Shaping a minibinder against an archaeal hydrogenase maturation protease

A glutamine on one of the target's helices offered a binder several holds at once: a side chain to lean against, an amide for hydrogen bonding and an accessible backbone. The target was a hydrogenase maturation protease from a Euryarchaeota archaeon, and the binder a helical protein of 81 residues. Every structure and outcome described here was computed, and none was measured.

Target sequence: MICMSRKKLLVLGIGNPILSDDAVGILAAREIRNRNIPGVDVEELSASGIEVMEVMLDREKVVIVDAIMLPDGHPGDVFILREEDFLKTVHASSPHGINLPTAIALGRQTAPGRMPGEIVFIAMQVENIDTFSETLSPRIESKITGLVDTVEGELRKGSNK

Starting binder: PSKEEMAEAIQEGIDEAEELIKQVDKDHPYYELAKKTLDLLKEALERFKKVKGERYKQMYKDIMDDIELLKALVKAAIAQQ

A model of the two together, with the target as the first chain:
Amino acid sequence: MICMSRKKLLVLGIGNPILSDDAVGILAAREIRNRNIPGVDVEELSASGIEVMEVMLDREKVVIVDAIMLPDGHPGDVFILREEDFLKTVHASSPHGINLPTAIALGRQTAPGRMPGEIVFIAMQVENIDTFSETLSPRIESKITGLVDTVEGELRKGSNK
Amino acid sequence: PSKEEMAEAIQEGIDEAEELIKQVDKDHPYYELAKKTLDLLKEALERFKKVKGERYKQMYKDIMDDIELLKALVKAAIAQQ
């Protein structure tokens, strides 16, 4: 049987590429794809809760990349949150954060053996998600490579060769 | 369907989710997540009422999908109790 097995590592970029800084997760995911990192799948989603759960199935580790808008955050700051942290404290701070923790929780209740053992949320503080634009704000654009490097670093943690 | 009718449908979905959450044990691992998600959906309804332009139709679809996702989580939690 020829089977196209899912890779064990997934980068999931979430956002909307026509709403300025709301594209940052999508654009970071695209750059991870362009780096051609072995063993890594990349998916881009505009925050459908069911699709988020489904793309995570049969992975060992998922790194979610998204925008965040904390009231006291500084544009360009990068936050790395483990699953337990973002389920409890920060899902409300992303424009797509209502359904991410809920979809993960649903998957763990209904398909526990197929959900990844590790889920990490990497988010960049942004400043404009309401403008129809295919361009990032200048400050966010200047920092996106640092975000991508952070994502790649997370993918390499725990790797033993 | 009018924007007002959409707001009424969202409110009805929120009310249904709230009643389901009352059936979840308060010490269930996902009880607090469900409560926070419900509060966020209530805030989303208030933003929906204030939005101008044609974006309200997509907001409606997104909010209703999120309500159904929350209801699915809560029903699964109830079934495991």

That glutamine was Gln109, on a helical face with Thr102, Ala105 and Leu106, beside loops carrying Gly49, Ile98 and Asn99. The binder met this surface with its second and third helices. Each round made one or more swaps in the running best.

In the first round, Q58M yielded a binder predicted to grip the target more firmly than the starting design. Gln58, on the third helix, had lacked a steady partner, whereas methionine lay against the target's Leu19 and Phe132, a greasy patch that probably suited its flexible, nonpolar chain. The binder's Arg55 also gained a salt bridge to the target's Asp130. The swap was kept.

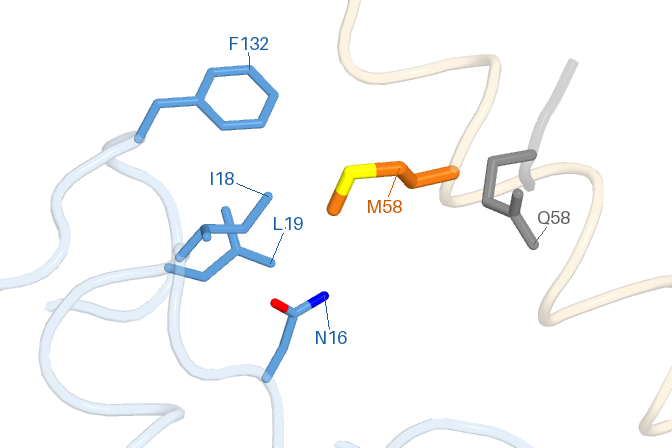
Q58M near the target's Leu19 and Phe132, with the old side chain gray, the new one orange and target residues blue. These views use one predicted model apiece and draw its polar contacts as dashes; only those that persist from model to model count as bonds in the text.

The A76G variant was predicted to bind less tightly than the running best. Ala76 had rested against the target's Gln109, which glycine hardly reached, and the binder's His28 and Gln80 lost hydrogen bonds to that residue. Removing the methyl group may have cost both packing and stability in the third helix. Alanine stayed.

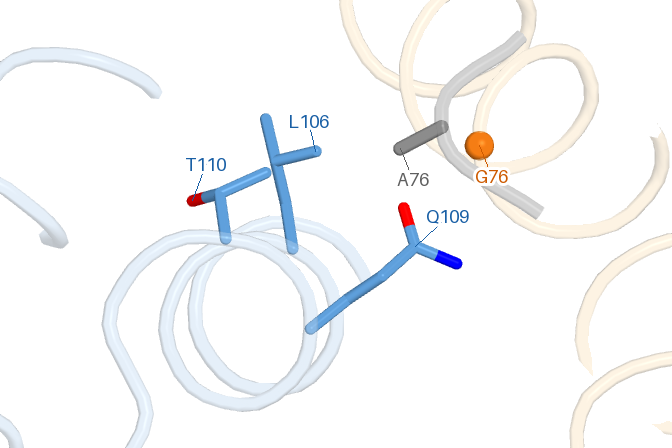
A76G beside the target's Leu106, Gln109 and Thr110.

Incorporating D66N was expected to reduce affinity. Asp66, on the third helix, had touched the target's Ile98 and hydrogen-bonded to Asn99. Asparagine touched both but lacked the bond, and the binder's His28 and Leu73 lost theirs to Gln109. In this setting the neutral amide seemed a poorer partner for Asn99, and the swap was dropped.

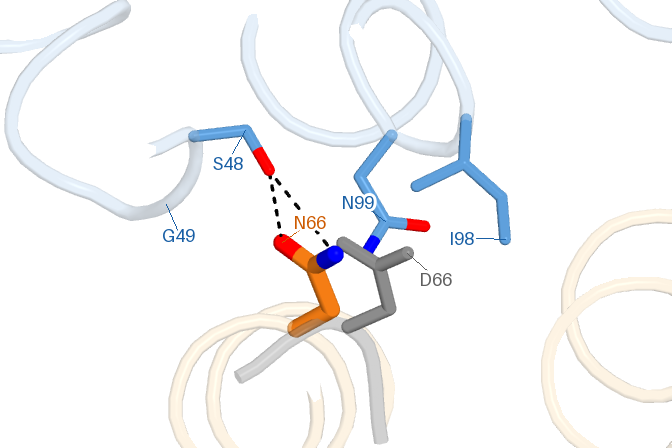
D66N among the target's Ser48, Gly49, Ile98 and Asn99.

With L69F in place, the modelled binder fell far short of the running best. Leu69 had nestled between the target's Gly49, Ile50 and Asn99 and the helical Thr102 and Ala103. Phenylalanine lost the helical partners, suggesting that a rigid ring could not settle where the branched chain had. Leucine was retained.

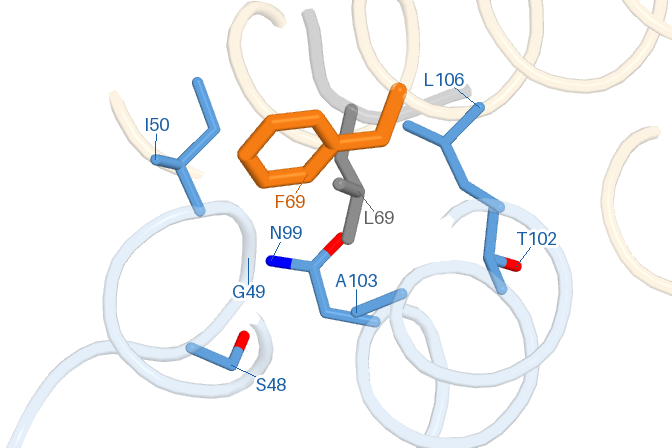
L69F with the target's Gly49, Ile50, Asn99, Thr102 and Ala103.

The binder carrying T37L also did far worse than the running best in predicted binding. Thr37, on the second helix, had hydrogen-bonded to the target's His91 and Thr102. Leucine adds bulk and has no hydroxyl, either of which could have mattered, but the variant could not be placed reliably on the target, so its contacts were unknown. It was discarded.

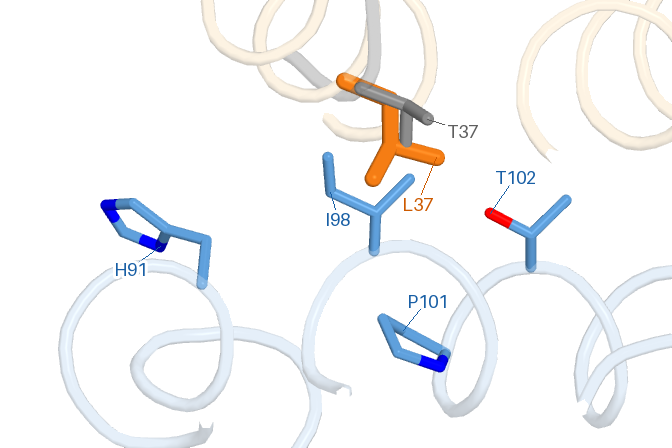
T37L near the target's His91, Ile98, Pro101 and Thr102.

A77V was predicted to favor complex formation. Ala77, late in the third helix, had only grazed the target's Gln109, while valine packed against it and the binder's Gln80 gained a hydrogen bond to it. His28, Leu73 and Ala76 of the binder gave up contacts with Gln109, but the fuller side chain apparently made the exchange worthwhile. This became the running best.

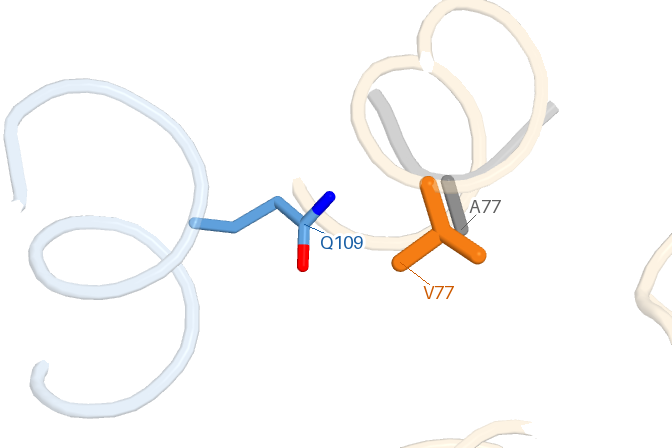
A77V beside the target's Gln109.

E68D gave a binder expected to hold the target about as firmly as the running best. Neither acid made a lasting contact from this third-helix position, so shortening the chain plausibly changed little. Glu68 remained.

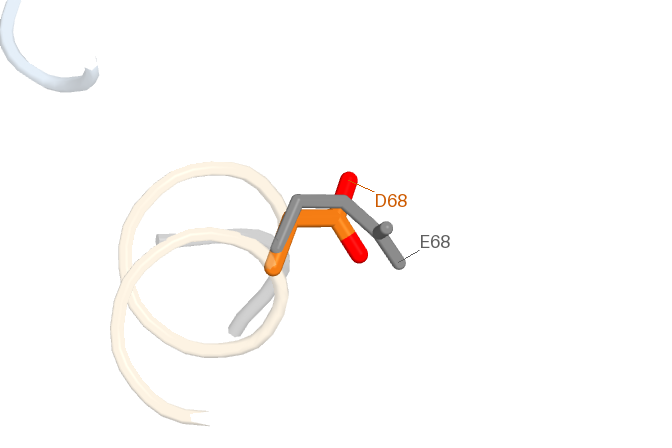
E68D, with no target residue close enough to be drawn.

The L33K variant bound far less tightly than the running best in the prediction. Leu33, on the second helix, had covered the target's Leu87 and Pro101, and lysine left both for Ala105. A charged chain was probably a poor cover for that nonpolar surface, and the swap was rejected.

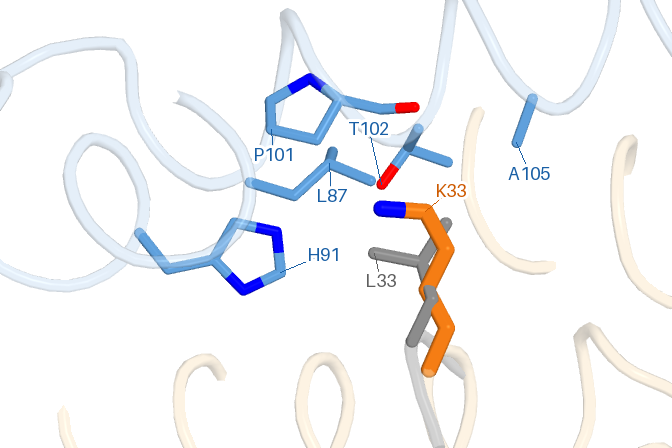
L33K near the target's Leu87, Pro101 and Ala105.

Introducing L70K sharply reduced predicted affinity. Both residues merely brushed the target's Thr102, so the contacts did not explain the loss. Leu70 may have supported the binder's own core from the third helix, and it was kept.

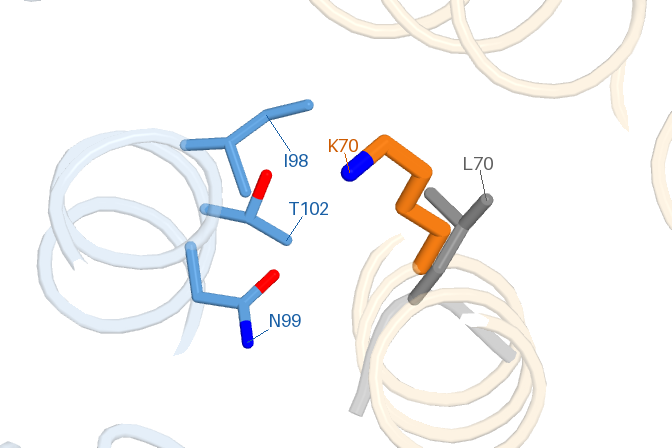
L70K near the target's Ile98, Asn99 and Thr102.

With K36Q, the binder appeared to match the running best in computed binding. Lys36, on the second helix, had leaned on the target's Leu87, whereas glutamine only skimmed Leu87 and His91. Neither that packing nor the charge seemed to count for much, and the running best was unchanged.

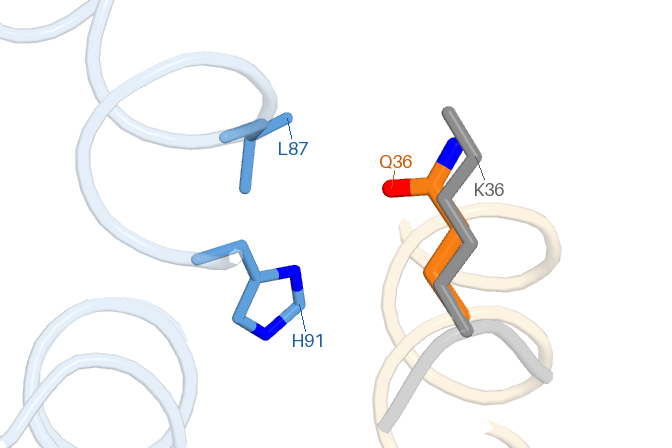
K36Q beside the target's Leu87 and His91.

The binder carrying L41F+R55W+A76Q was predicted to trail the running best by a wide margin. Phe41 touched the target's Ile98 as leucine had. Trp55 reached Leu19 but gave up arginine's salt bridge and hydrogen bond to Asp130 and its packing on Phe132. Gln76 pressed against Gln109 and Thr110, while the binder's Met58 and Val77 lost Phe132 and Gln109, respectively. No single swap could be blamed, and none was kept.

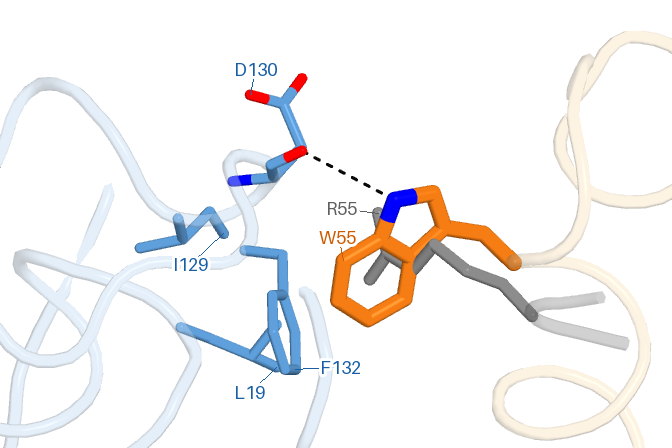
R55W with the target's Leu19, Ile129, Asp130 and Phe132.

A76F strongly disfavored complex formation in the model. Alanine had sat lightly by the target's Leu106, Gln109 and Thr110. The ring packed on Thr110, but the binder's Ala72 lost Leu106, Val77 lost Gln109, and Gln80 lost its bond to the Gln109 backbone. The bulk probably wedged the helices apart, so alanine again stayed.

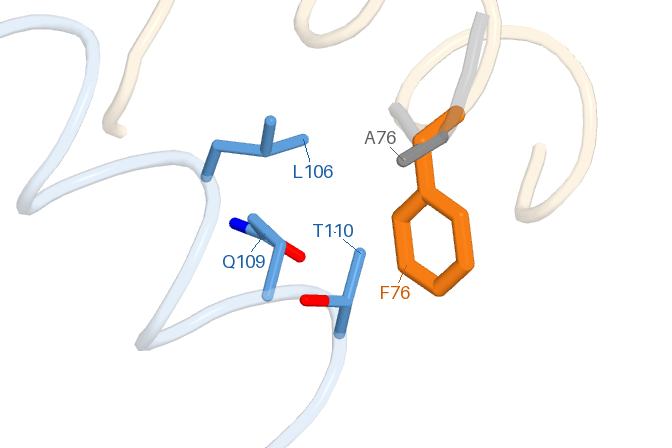
A76F beside the target's Leu106, Gln109 and Thr110.

L40D+D65G+D66N produced a binder predicted to grip more firmly than the running best. Asp40 surrendered leucine's contacts with the target's His91 and Ile98. Gly65 lay just within reach of Ser48 and Gly49, where aspartate had grazed Ala47. Asn66 now hydrogen-bonded to Ser48 and to the backbones of Gly97 and Asn99. The binder's Asp62 and Glu68 gained bonds to the backbones of Ser48 and Ile50, although Leu69 lost Asn99 and Thr102.

Since D66N alone had fared worse in an earlier background, its effect seemed to depend on its surroundings. Glycine may have let the third helix approach the loops, where an amide could both donate and accept hydrogen bonds, but no variant isolated that idea. All three swaps were carried forward.

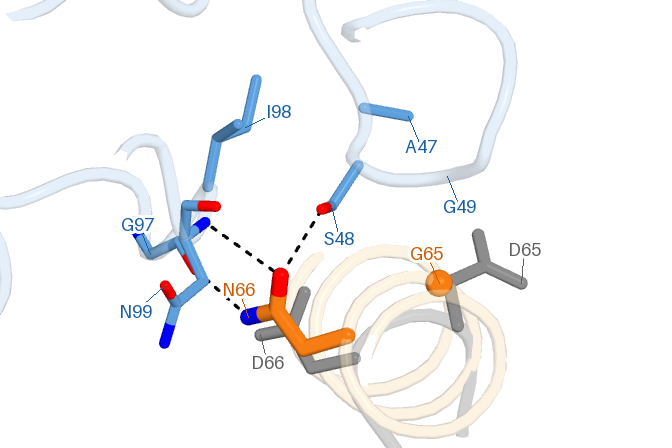
D66N and D65G near the target's Ser48, Gly49, Gly97 and Asn99.

The Y30N variant was expected to bind about as tightly as the running best. Tyr30 had lain across the target's Ala105 and Gln109, and asparagine hydrogen-bonded to Gln109 instead, apparently an even trade. Tyrosine remained.

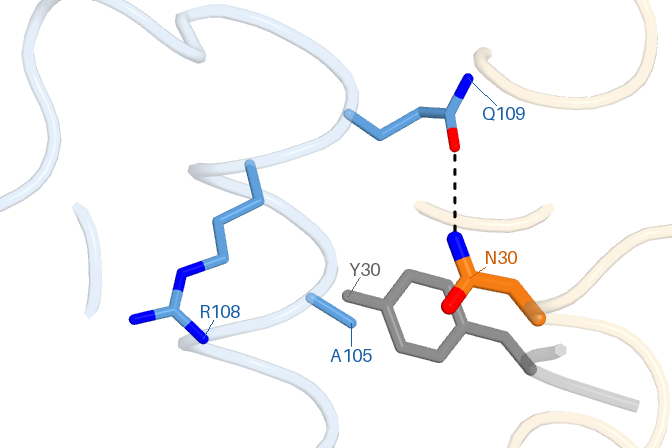
Y30N beside the target's Ala105, Arg108 and Gln109.

Incorporating Y30V+L33F+E68Q greatly lowered predicted affinity. Val30 lost the target's Ala105 and scarcely reached Gln109, and Gln68 lost glutamate's hold on Ile50. Phe33 kept Pro101 and spread onto His91 and Thr102, while the binder's Thr37 and Leu73 lost their contacts with Thr102. The ring may have crowded them out, but the swaps could not be judged separately, and all were dropped.

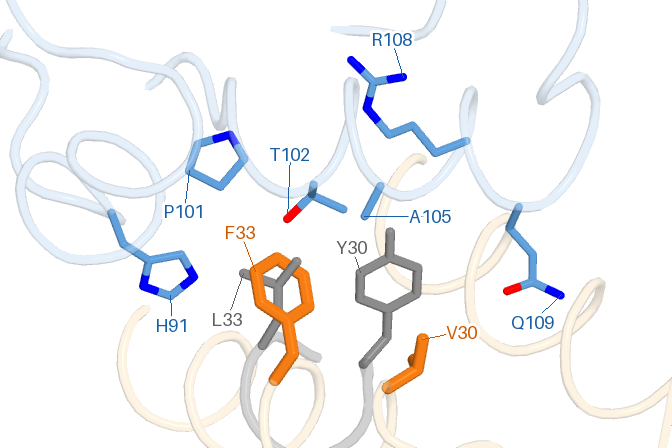
L33F and Y30V near the target's Pro101, Thr102, Ala105 and Gln109.

The best design overall carried L40D+Q58M+D65G+D66N+A77V. It was predicted to bind far better than the starting design, with a confidently modelled interface.

Final binder: PSKEEMAEAIQEGIDEAEELIKQVDKDHPYYELAKKTLDDLKEALERFKKVKGERYKMMYKDIMGNIELLKALVKAVIAQQ

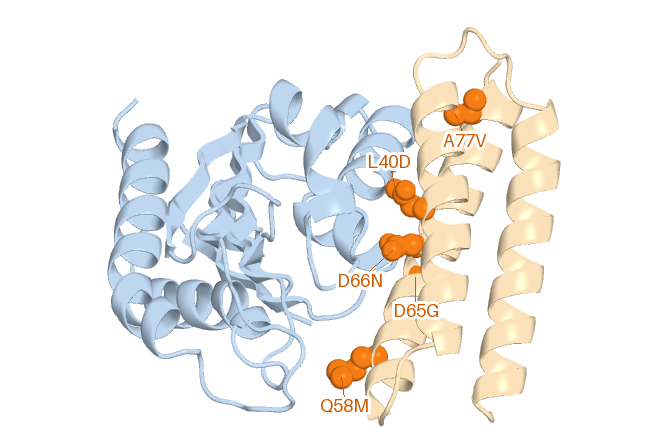
The final complex, with the target pale blue, the binder pale orange and side chains that differ from the start as orange spheres.

Against the target's helical face, the predictions favored closely fitted side chains on the binder: leucine at 33 over Pro101, threonine at 37 bonded to Thr102, and leucine at 69 between Ile50 and Ala103. Leu73 spanned this face throughout, though it was never varied. Around the target's Gln109 they favored alanine at 76 and valine at 77, with Gln80 supplying hydrogen bonds and either tyrosine or asparagine at 30.

At the target's loops, they favored methionine at binder position 58 on Leu19, with Arg55 paired to Asp130. Asp62, Asn66 and Glu68 bonded to exposed loop backbone, an arrangement seen once Asp40, Gly65 and Asn66 came together. The swaps to avoid, by these predictions, were rings at 69 or 76, glycine at 76, lysine at 33 or 70, leucine at 37, and asparagine at 66 on its own.